The target was a Rieske domain-containing protein from Roseivirga.

Target sequence: MGSAYRRVKIFNSQSAMEQVFVEKAIRVLRVGEQKVCLAKTKGEFFAFEALCPHQKQPLSEGSLNAFEEIICPLHFYRFNLKTGQEANRLCQDLKTFPLEIEADGVYVRVY

Starting antibody Fv, each chain numbered sequentially: VH: QITLKESGPTLVKPTQTLTLTCTFSGFSISDSKDAASWIRQPPGKALEWLALIFYKDVTQNNPSLKSRLTVTKDTSKNQVVLTMTNMDPVDTATYYCARTYGSPYIDYWGQGTLVTVSS VL: DIQMTQSPSSLSTSVGDRVTITCRASQGISYFVAWYQQKPGKAPKLLIYEASELQSGVASRFSGSGSGTDFTFTISSLQPEDVATYFCQQFKGLSTTFGQGTKLEIK

The predicted pose of the binder on its target:
Amino acid sequence: MGSAYRRVKIFNSQSAMEQVFVEKAIRVLRVGEQKVCLAKTKGEFFAFEALCPHQKQPLSEGSLNAFEEIICPLHFYRFNLKTGQEANRLCQDLKTFPLEIEADGVYVRVY
Amino acid sequence: QITLKESGPTLVKPTQTLTLTCTFSGFSISDSKDAASWIRQPPGKALEWLALIFYKDVTQNNPSLKSRLTVTKDTSKNQVVLTMTNMDPVDTATYYCARTYGSPYIDYWGQGTLVTVSS
Amino acid sequence: DIQMTQSPSSLSTSVGDRVTITCRASQGISYFVAWYQQKPGKAPKLLIYEASELQSGVASRFSGSGSGTDFTFTISSLQPEDVATYFCQQFKGLSTTFGQGTKLEIK
């Protein structure tokens, strides 16, 4: 038995999402029962799990760099926002979630 | 304006323990993105990283020195303290405290304090 | 540990000249390099981070480039106040290391 992903509307439009994000902003959203980080860097948006895989440090308290990575404030682990992979392979991958921008809103796929 | 200032003894005898304090101004070391580090520079030689202390007091010591180093943080005084045991003349150096913010490179350095280890 | 080999160890050149300093890492470090300026008797100052990013408040004549193992720091037109020692830092892991430095002087 497998679990299905859920597709959750998080904004009513791309414009609404753009209005609340400056470059390098990180925000935590509640998506169903789980918390998801949404981040903006280089004009693109990325969704990922809210807690660092290593020691569950909240990633909303971290930083984004110029290379599309989220940096955990503990041990400075760096996770690629497209692949979830840690730069030195020192811990498991960060879970990332697809964003779907449609005419009627912005959705995230969580699983 | 962010500043860091090292304080402590400038002369230490071999085998003694060195204790240096770094006092931070212009920010609080309780912010989750702040980390503090200690770096030393022997006269005429390259800089050597000693230790790092992160948010929540997690520490990382240079493996070649880690049994000699203890780093603690006192957020109420906005201070970080380095303790280095069993000092030897080869440990003579300028000791710097430093700040990182969100990334492992150093955005602010203290002015440094020269510590001489001799009889 | 990842070693950073910096060259040249010293350099003497004229005001207005282009200055180039290189660092080579003993293994691939992606873009995890910073460059610092240290004037005699003073604390180091961050100039370049993440190989090519200019720190706020730093003059635009300073630049950095490279990725992987080979990194270059450039002063496009040397000024008198640029007399200093320059050094690189790798920060790929938490065990950061520094280049041995390049002493820059004016003829």

All structures and binding changes described here were computed predictions, not laboratory measurements.

The first design, light Phe91Pro, replaced a residue whose backbone hydrogen-bonded to target Arg78. It was predicted to underperform the starting sequence by a wide margin. No reliable pose emerged, but proline may have distorted CDR-L3 or removed support that the aromatic ring gave it.

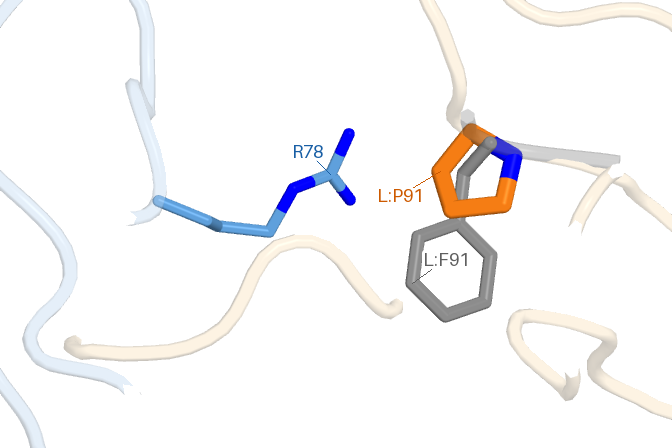
Light Phe91Pro overlaid on the earlier pose near target Arg78, with the old side chain gray, the new one orange and target residues blue. Here and below, any dashes link polar atoms that lie close in one sampled model; the text follows the consensus of the predictions, so the two can differ.

Heavy Ser32Arg changed a serine that lay against target Glu61 and hydrogen-bonded to its backbone. This variant was the weaker predicted binder. Its placement was uncertain; despite its complementary charge, arginine may have been too long for such a close approach.

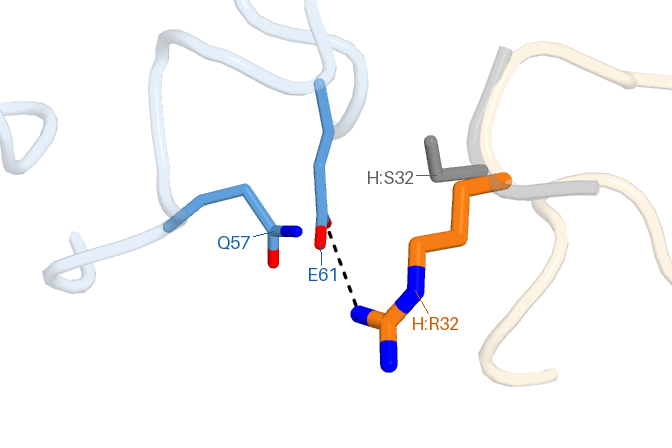
Heavy Ser32Arg near target Gln57 and Glu61.

Heavy Ser32Arg + light Glu50Tyr + light Leu94Phe altered residues touching target Glu61, Phe67 and His75, respectively. As modelled, the design engaged the target far less strongly than the parent sequence did. Without a dependable pose, the contributions of these larger side chains could not be separated.

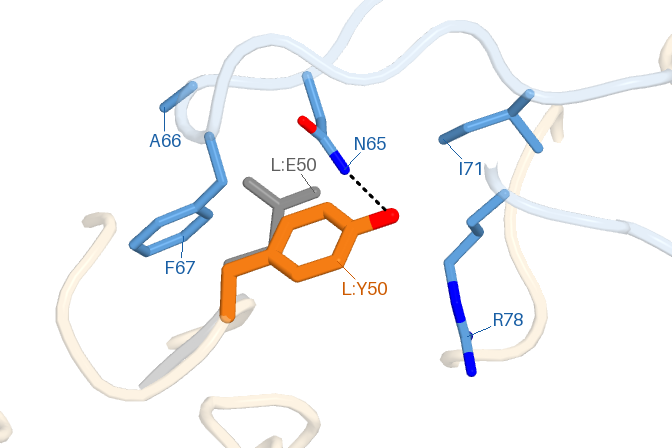
Light Glu50Tyr near target Asn65, Ala66 and Phe67.

Heavy Lys33Asn shortened a side chain resting on target Glu61 and Gly62. With this replacement, predicted binding was greatly weakened. The complex could not be modelled reliably, though losing a positive charge near target Glu61 was a plausible cause.

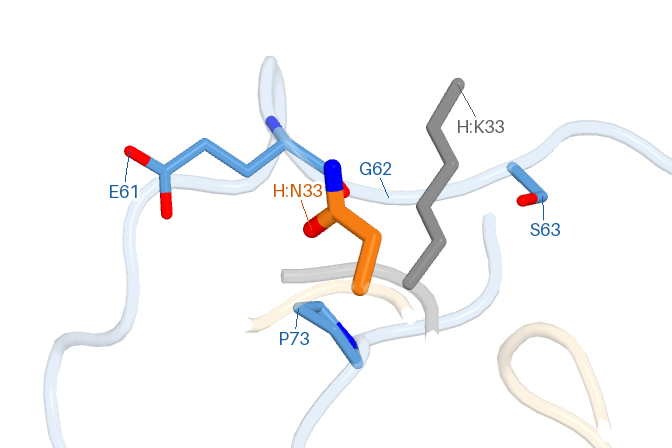
Heavy Lys33Asn overlaid on the earlier pose near target Glu61 and Gly62.

Heavy Thr100Leu replaced a CDR-H3 threonine that only grazed target Phe76. Predicted affinity was greatly improved. Leucine settled against that ring, and light Leu94 gained contact with target Leu90. The longer, nonpolar side chain probably buried the aromatic surface more fully. This design became the parent sequence.

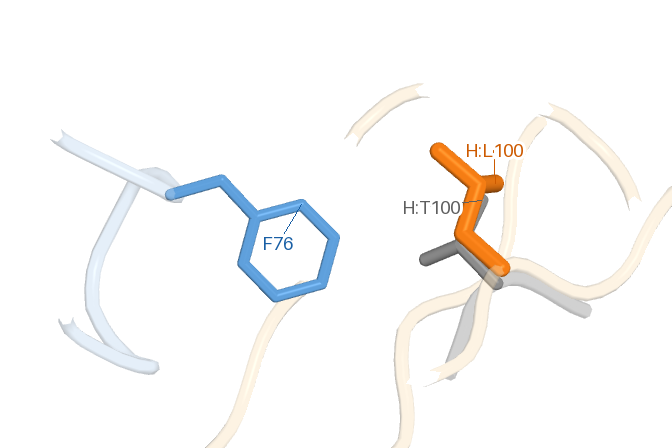
Heavy Thr100Leu beside target Phe76.

Light Glu53Asp shortened a CDR-L2 residue lying against target Ala66. The design was predicted to perform like the parent sequence, which was retained. Aspartate kept the charge but scarcely reached the alanine, suggesting that this contact mattered little.

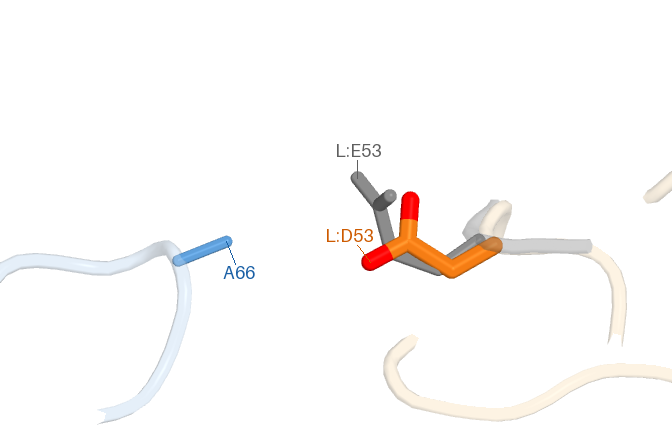
Light Glu53Asp beside target Ala66.

Heavy Phe54Leu + Tyr55Phe + Gly102Met spanned CDR-H2 and CDR-H3. The original phenylalanine touched target Leu74, His75 and Phe76, the tyrosine touched target Gln57, Pro73 and Leu74, and the glycine backbone hydrogen-bonded to target Ser63. The variant was a weaker predicted binder than the parent sequence. Methionine lay across target Gly62, Ser63, Ile71 and Pro73 without that hydrogen bond. Both CDR-H2 replacements lost target Leu74, and heavy Ala35 and Leu100 lost target Phe76. These losses may have outweighed the new packing, including gains by the light chain, but no single replacement could be blamed.

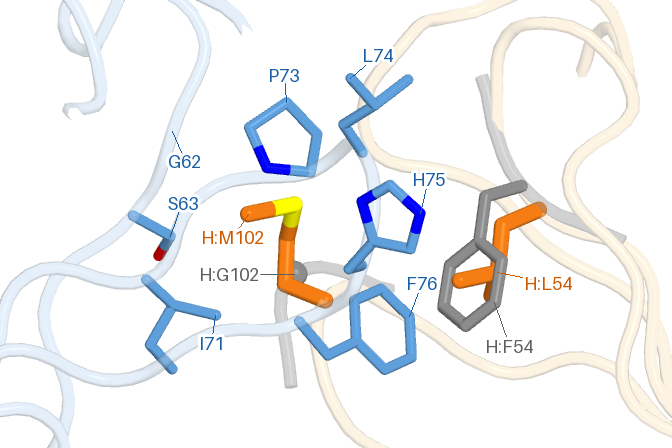
Heavy Gly102Met and Phe54Leu near target Ser63, Ile71, Pro73 and Phe76.

In heavy Pro104Arg + light Glu50Met + light Glu53His, the outgoing proline had touched target Phe76. Light Glu50 had contacted target Asn65 and Phe67 and hydrogen-bonded to the backbone of target Ala66, which light Glu53 also touched. Modelled engagement was far weaker than for the parent sequence. No trustworthy pose resulted. Adding positive charge near target Arg78 or loosening CDR-H3 may have contributed.

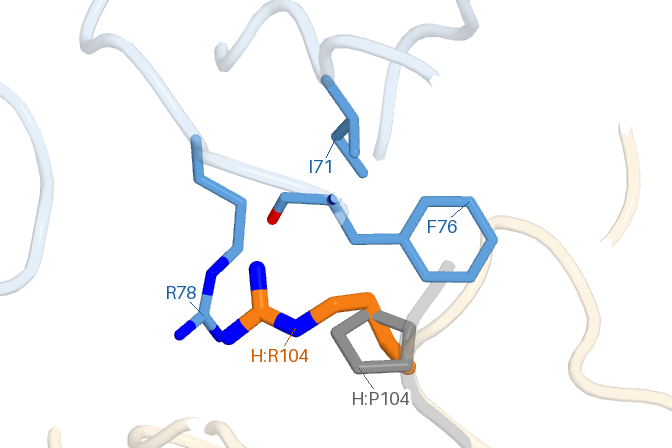
Heavy Pro104Arg overlaid on the earlier pose near target Ile71, Phe76 and Arg78.

Heavy Phe54Leu alone removed the ring that met target Leu74, His75 and Phe76. When it was introduced, predicted binding improved. Leucine retained only target Phe76, while light Leu94 moved from target Leu90 onto the same ring and light Lys92 lost a hydrogen bond to target Ala87. A smaller side chain may have allowed a better fit around target Phe76, though the contacts alone did not explain the gain. The replacement was carried forward.

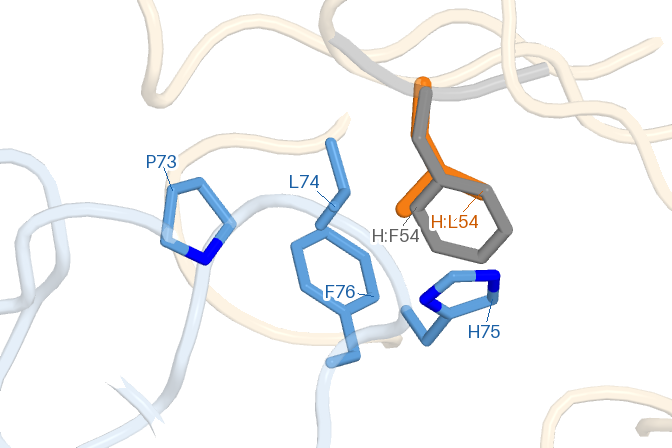
Heavy Phe54Leu near target Leu74, His75 and Phe76.

Heavy Asp34Val + light Phe32Glu + light Leu94His replaced an aspartate without consistent target contact, a phenylalanine against target Arg78 and a leucine against target Phe76. Computed affinity rose. Glutamate kept the packing on target Arg78 and added a salt bridge, histidine met target Tyr77, and valine remained uninvolved. Heavy Leu54 reached target Leu74 and His75, and heavy Tyr55 packed against target Glu61, although light Phe91 lost its backbone hydrogen bond. Charge pairing was a plausible contributor but was not tested alone. All three replacements entered the parent sequence.

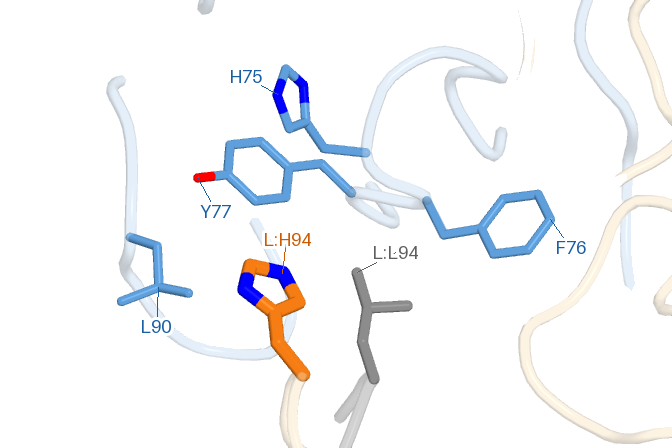
Light Leu94His near target His75, Phe76, Tyr77 and Leu90.

Light His94Ser removed the ring that touched target Tyr77. The design was predicted to match the parent sequence and was not adopted. Serine made no lasting contact, suggesting that the histidine's packing was dispensable.

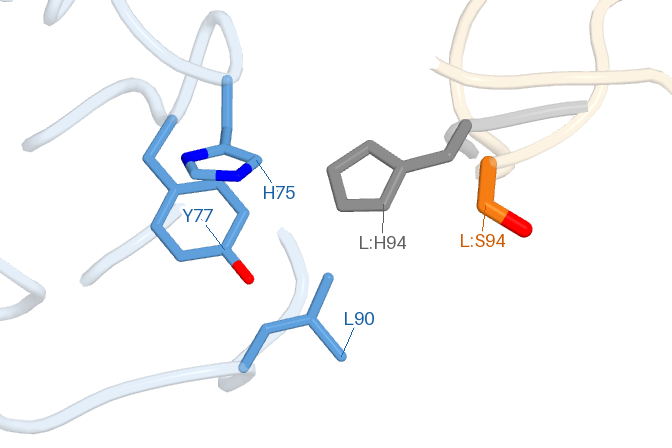
Light His94Ser near target His75, Tyr77 and Leu90.

Heavy Ser103Asn enlarged a residue that brushed target Asn65, Ile71 and Phe76. The variant was predicted to be neither stronger nor weaker, so serine stayed. Asparagine packed against target Ile71, a gain perhaps offset as heavy Ser32 lost packing and heavy Tyr55 lost a hydrogen bond at target Glu61.

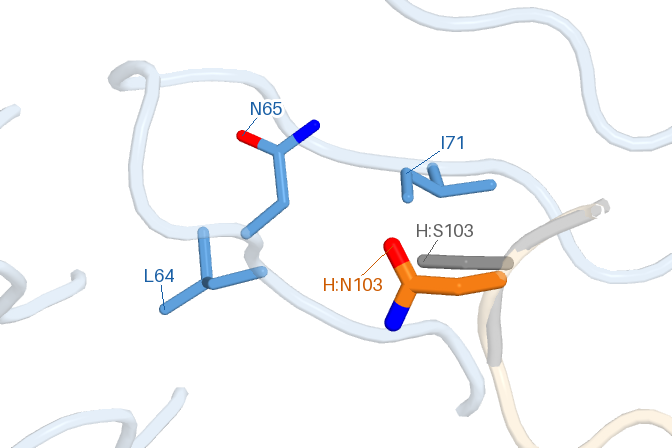
Heavy Ser103Asn near target Leu64, Asn65 and Ile71.

Heavy Lys56Tyr replaced a lysine that hydrogen-bonded to target Gln57 and leaned on target Leu74. The design was expected to engage far less strongly than the parent sequence. Tyrosine kept the packing but not the hydrogen bond, and heavy Ser32 and Tyr55 lost contacts with target Glu61. A flexible, positively charged donor probably suited this polar patch better than a rigid ring.

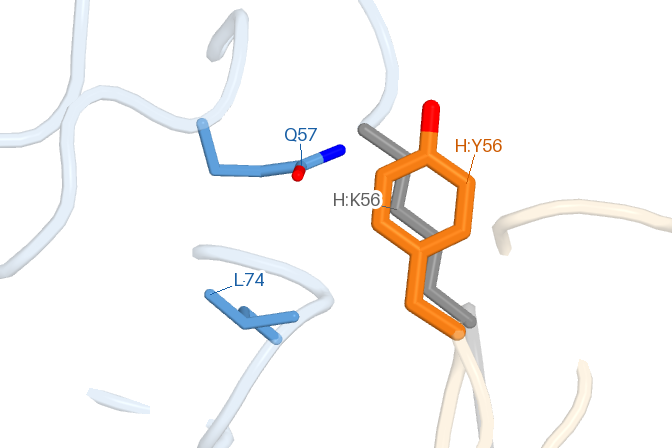
Heavy Lys56Tyr beside target Gln57 and Leu74.

Light His94Val put a branched, nonpolar residue where histidine met target Tyr77. This left predicted binding essentially unchanged, and histidine was kept. Valine only skimmed target Leu90, again suggesting a tolerant position.

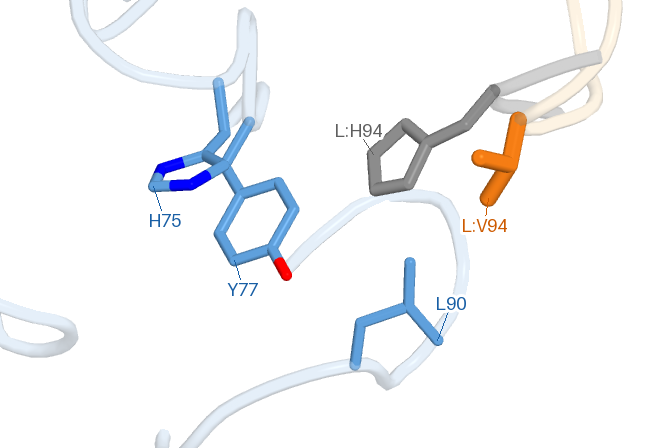
Light His94Val near target His75, Tyr77 and Leu90.

Heavy Tyr55Glu replaced a tyrosine that lay against target Gln57, Glu61, Pro73 and Leu74 and hydrogen-bonded to that glutamate. Predicted affinity fell sharply. The new side chain still touched target Pro73 and Leu74 but placed a negative charge near target Glu61, probably exchanging a hydrogen bond for repulsion.

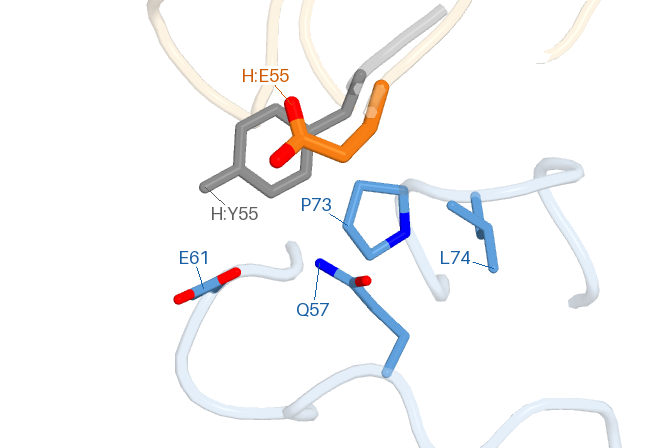
Heavy Tyr55Glu among target Gln57, Glu61, Pro73 and Leu74.

Light Phe91His altered a residue that by then made only glancing contact with target Arg78. The design was predicted to underperform the parent sequence. Histidine had no persistent target contact, too small a difference to explain the result. As with proline, the cost may have lain in poorer support for the binding loops.

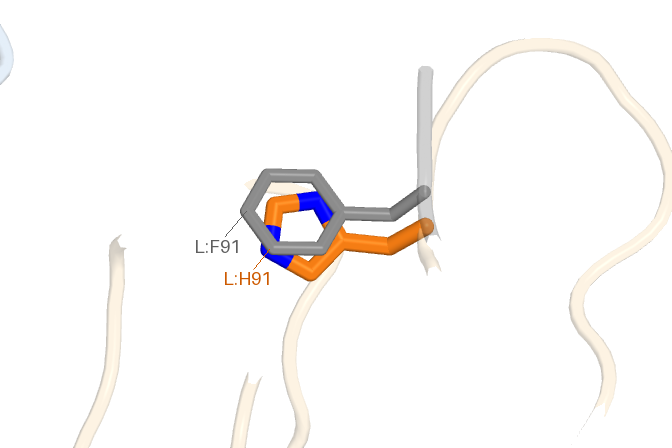
Light Phe91His, with no target residue close enough to be drawn.

Light Lys92Gly removed a lysine that hydrogen-bonded through its backbone to target Arg78 and Asn88, and through its side chain to target Asn88 and the Ala87 backbone. This variant was the weaker predicted binder. Only the backbone bond to target Asn88 survived. Besides lacking a side chain, glycine may have made the loop too flexible.

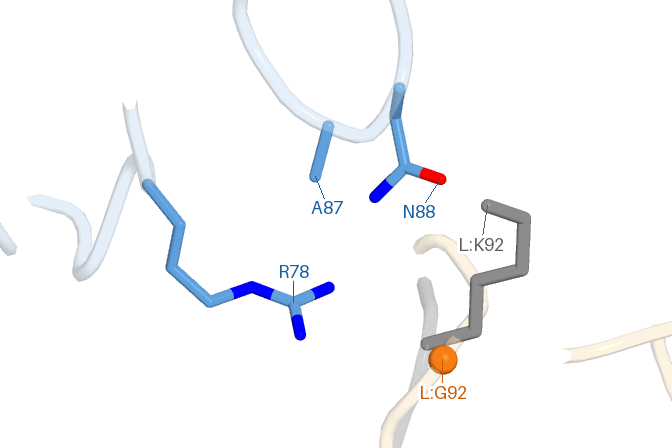
Light Lys92Gly near target Arg78, Ala87 and Asn88.

Heavy Leu54Tyr put a ring where leucine contacted target Leu74, His75 and Phe76. In the prediction, it engaged the target less strongly than the parent sequence did. Tyrosine kept target His75 and Phe76 but lost Leu74. Together with the phenylalanine comparison, this suggested that aromatic bulk fitted less well here.

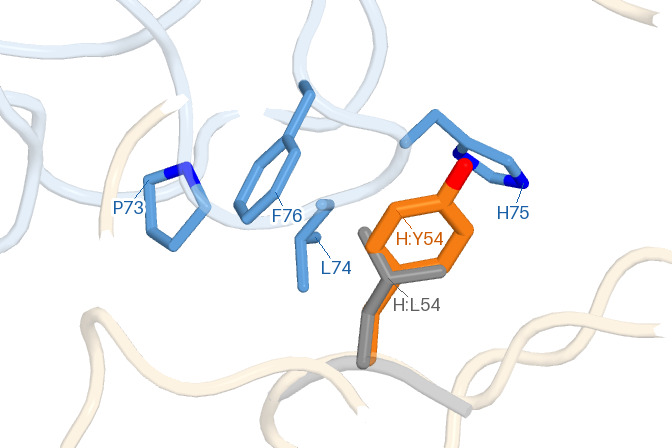
Heavy Leu54Tyr near target Leu74, His75 and Phe76.

The best design overall combined heavy Asp34Val + Phe54Leu + Thr100Leu with light Phe32Glu + Leu94His. Its interface was modelled with confidence, and its predicted binding ranked far above that of the starting Fv.

Final sequence: VH: QITLKESGPTLVKPTQTLTLTCTFSGFSISDSKVAASWIRQPPGKALEWLALILYKDVTQNNPSLKSRLTVTKDTSKNQVVLTMTNMDPVDTATYYCARLYGSPYIDYWGQGTLVTVSS VL: DIQMTQSPSSLSTSVGDRVTITCRASQGISYEVAWYQQKPGKAPKLLIYEASELQSGVASRFSGSGSGTDFTFTISSLQPEDVATYFCQQFKGHSTTFGQGTKLEIK

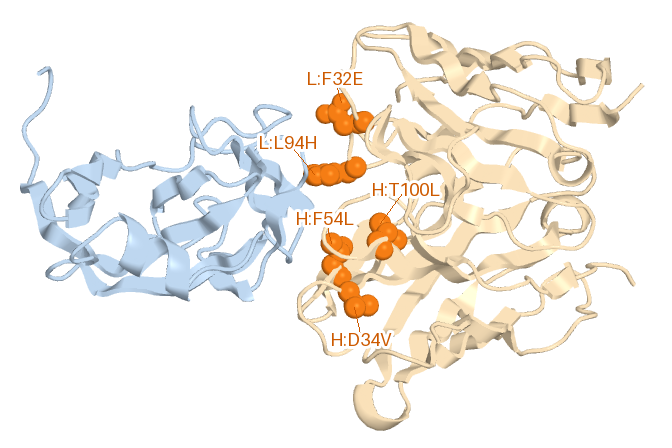
The whole final complex, with the target pale blue, the binder pale orange and side chains that differ from the start as orange spheres.

Overall, the predictions favored nonpolar packing over target Leu74, His75 and Phe76. Leucines at heavy 100 and 54 had the clearest support, in a surface that also included heavy Ala35, Val58 and Pro104. Around target Gln57 and Glu61, they favored hydrogen-bond donors and positive charge: a small serine at heavy 32, tyrosine at heavy 55, and lysines at heavy 33 and 56. Around target Arg78 and Asn88, they favored lysine at light 92, phenylalanine at light 91 and, on evidence from a combined design only, glutamate at light 32. Light Tyr31 hydrogen-bonded to target Asn65, Glu69 and Arg78 but was never varied, while light 53, light 94 and heavy 103 tolerated the single replacements tried. The predictions argued against an acid facing target Glu61, aromatic rings at heavy 54 or 56, arginine at heavy 32, proline or histidine at light 91, and glycine at light 92.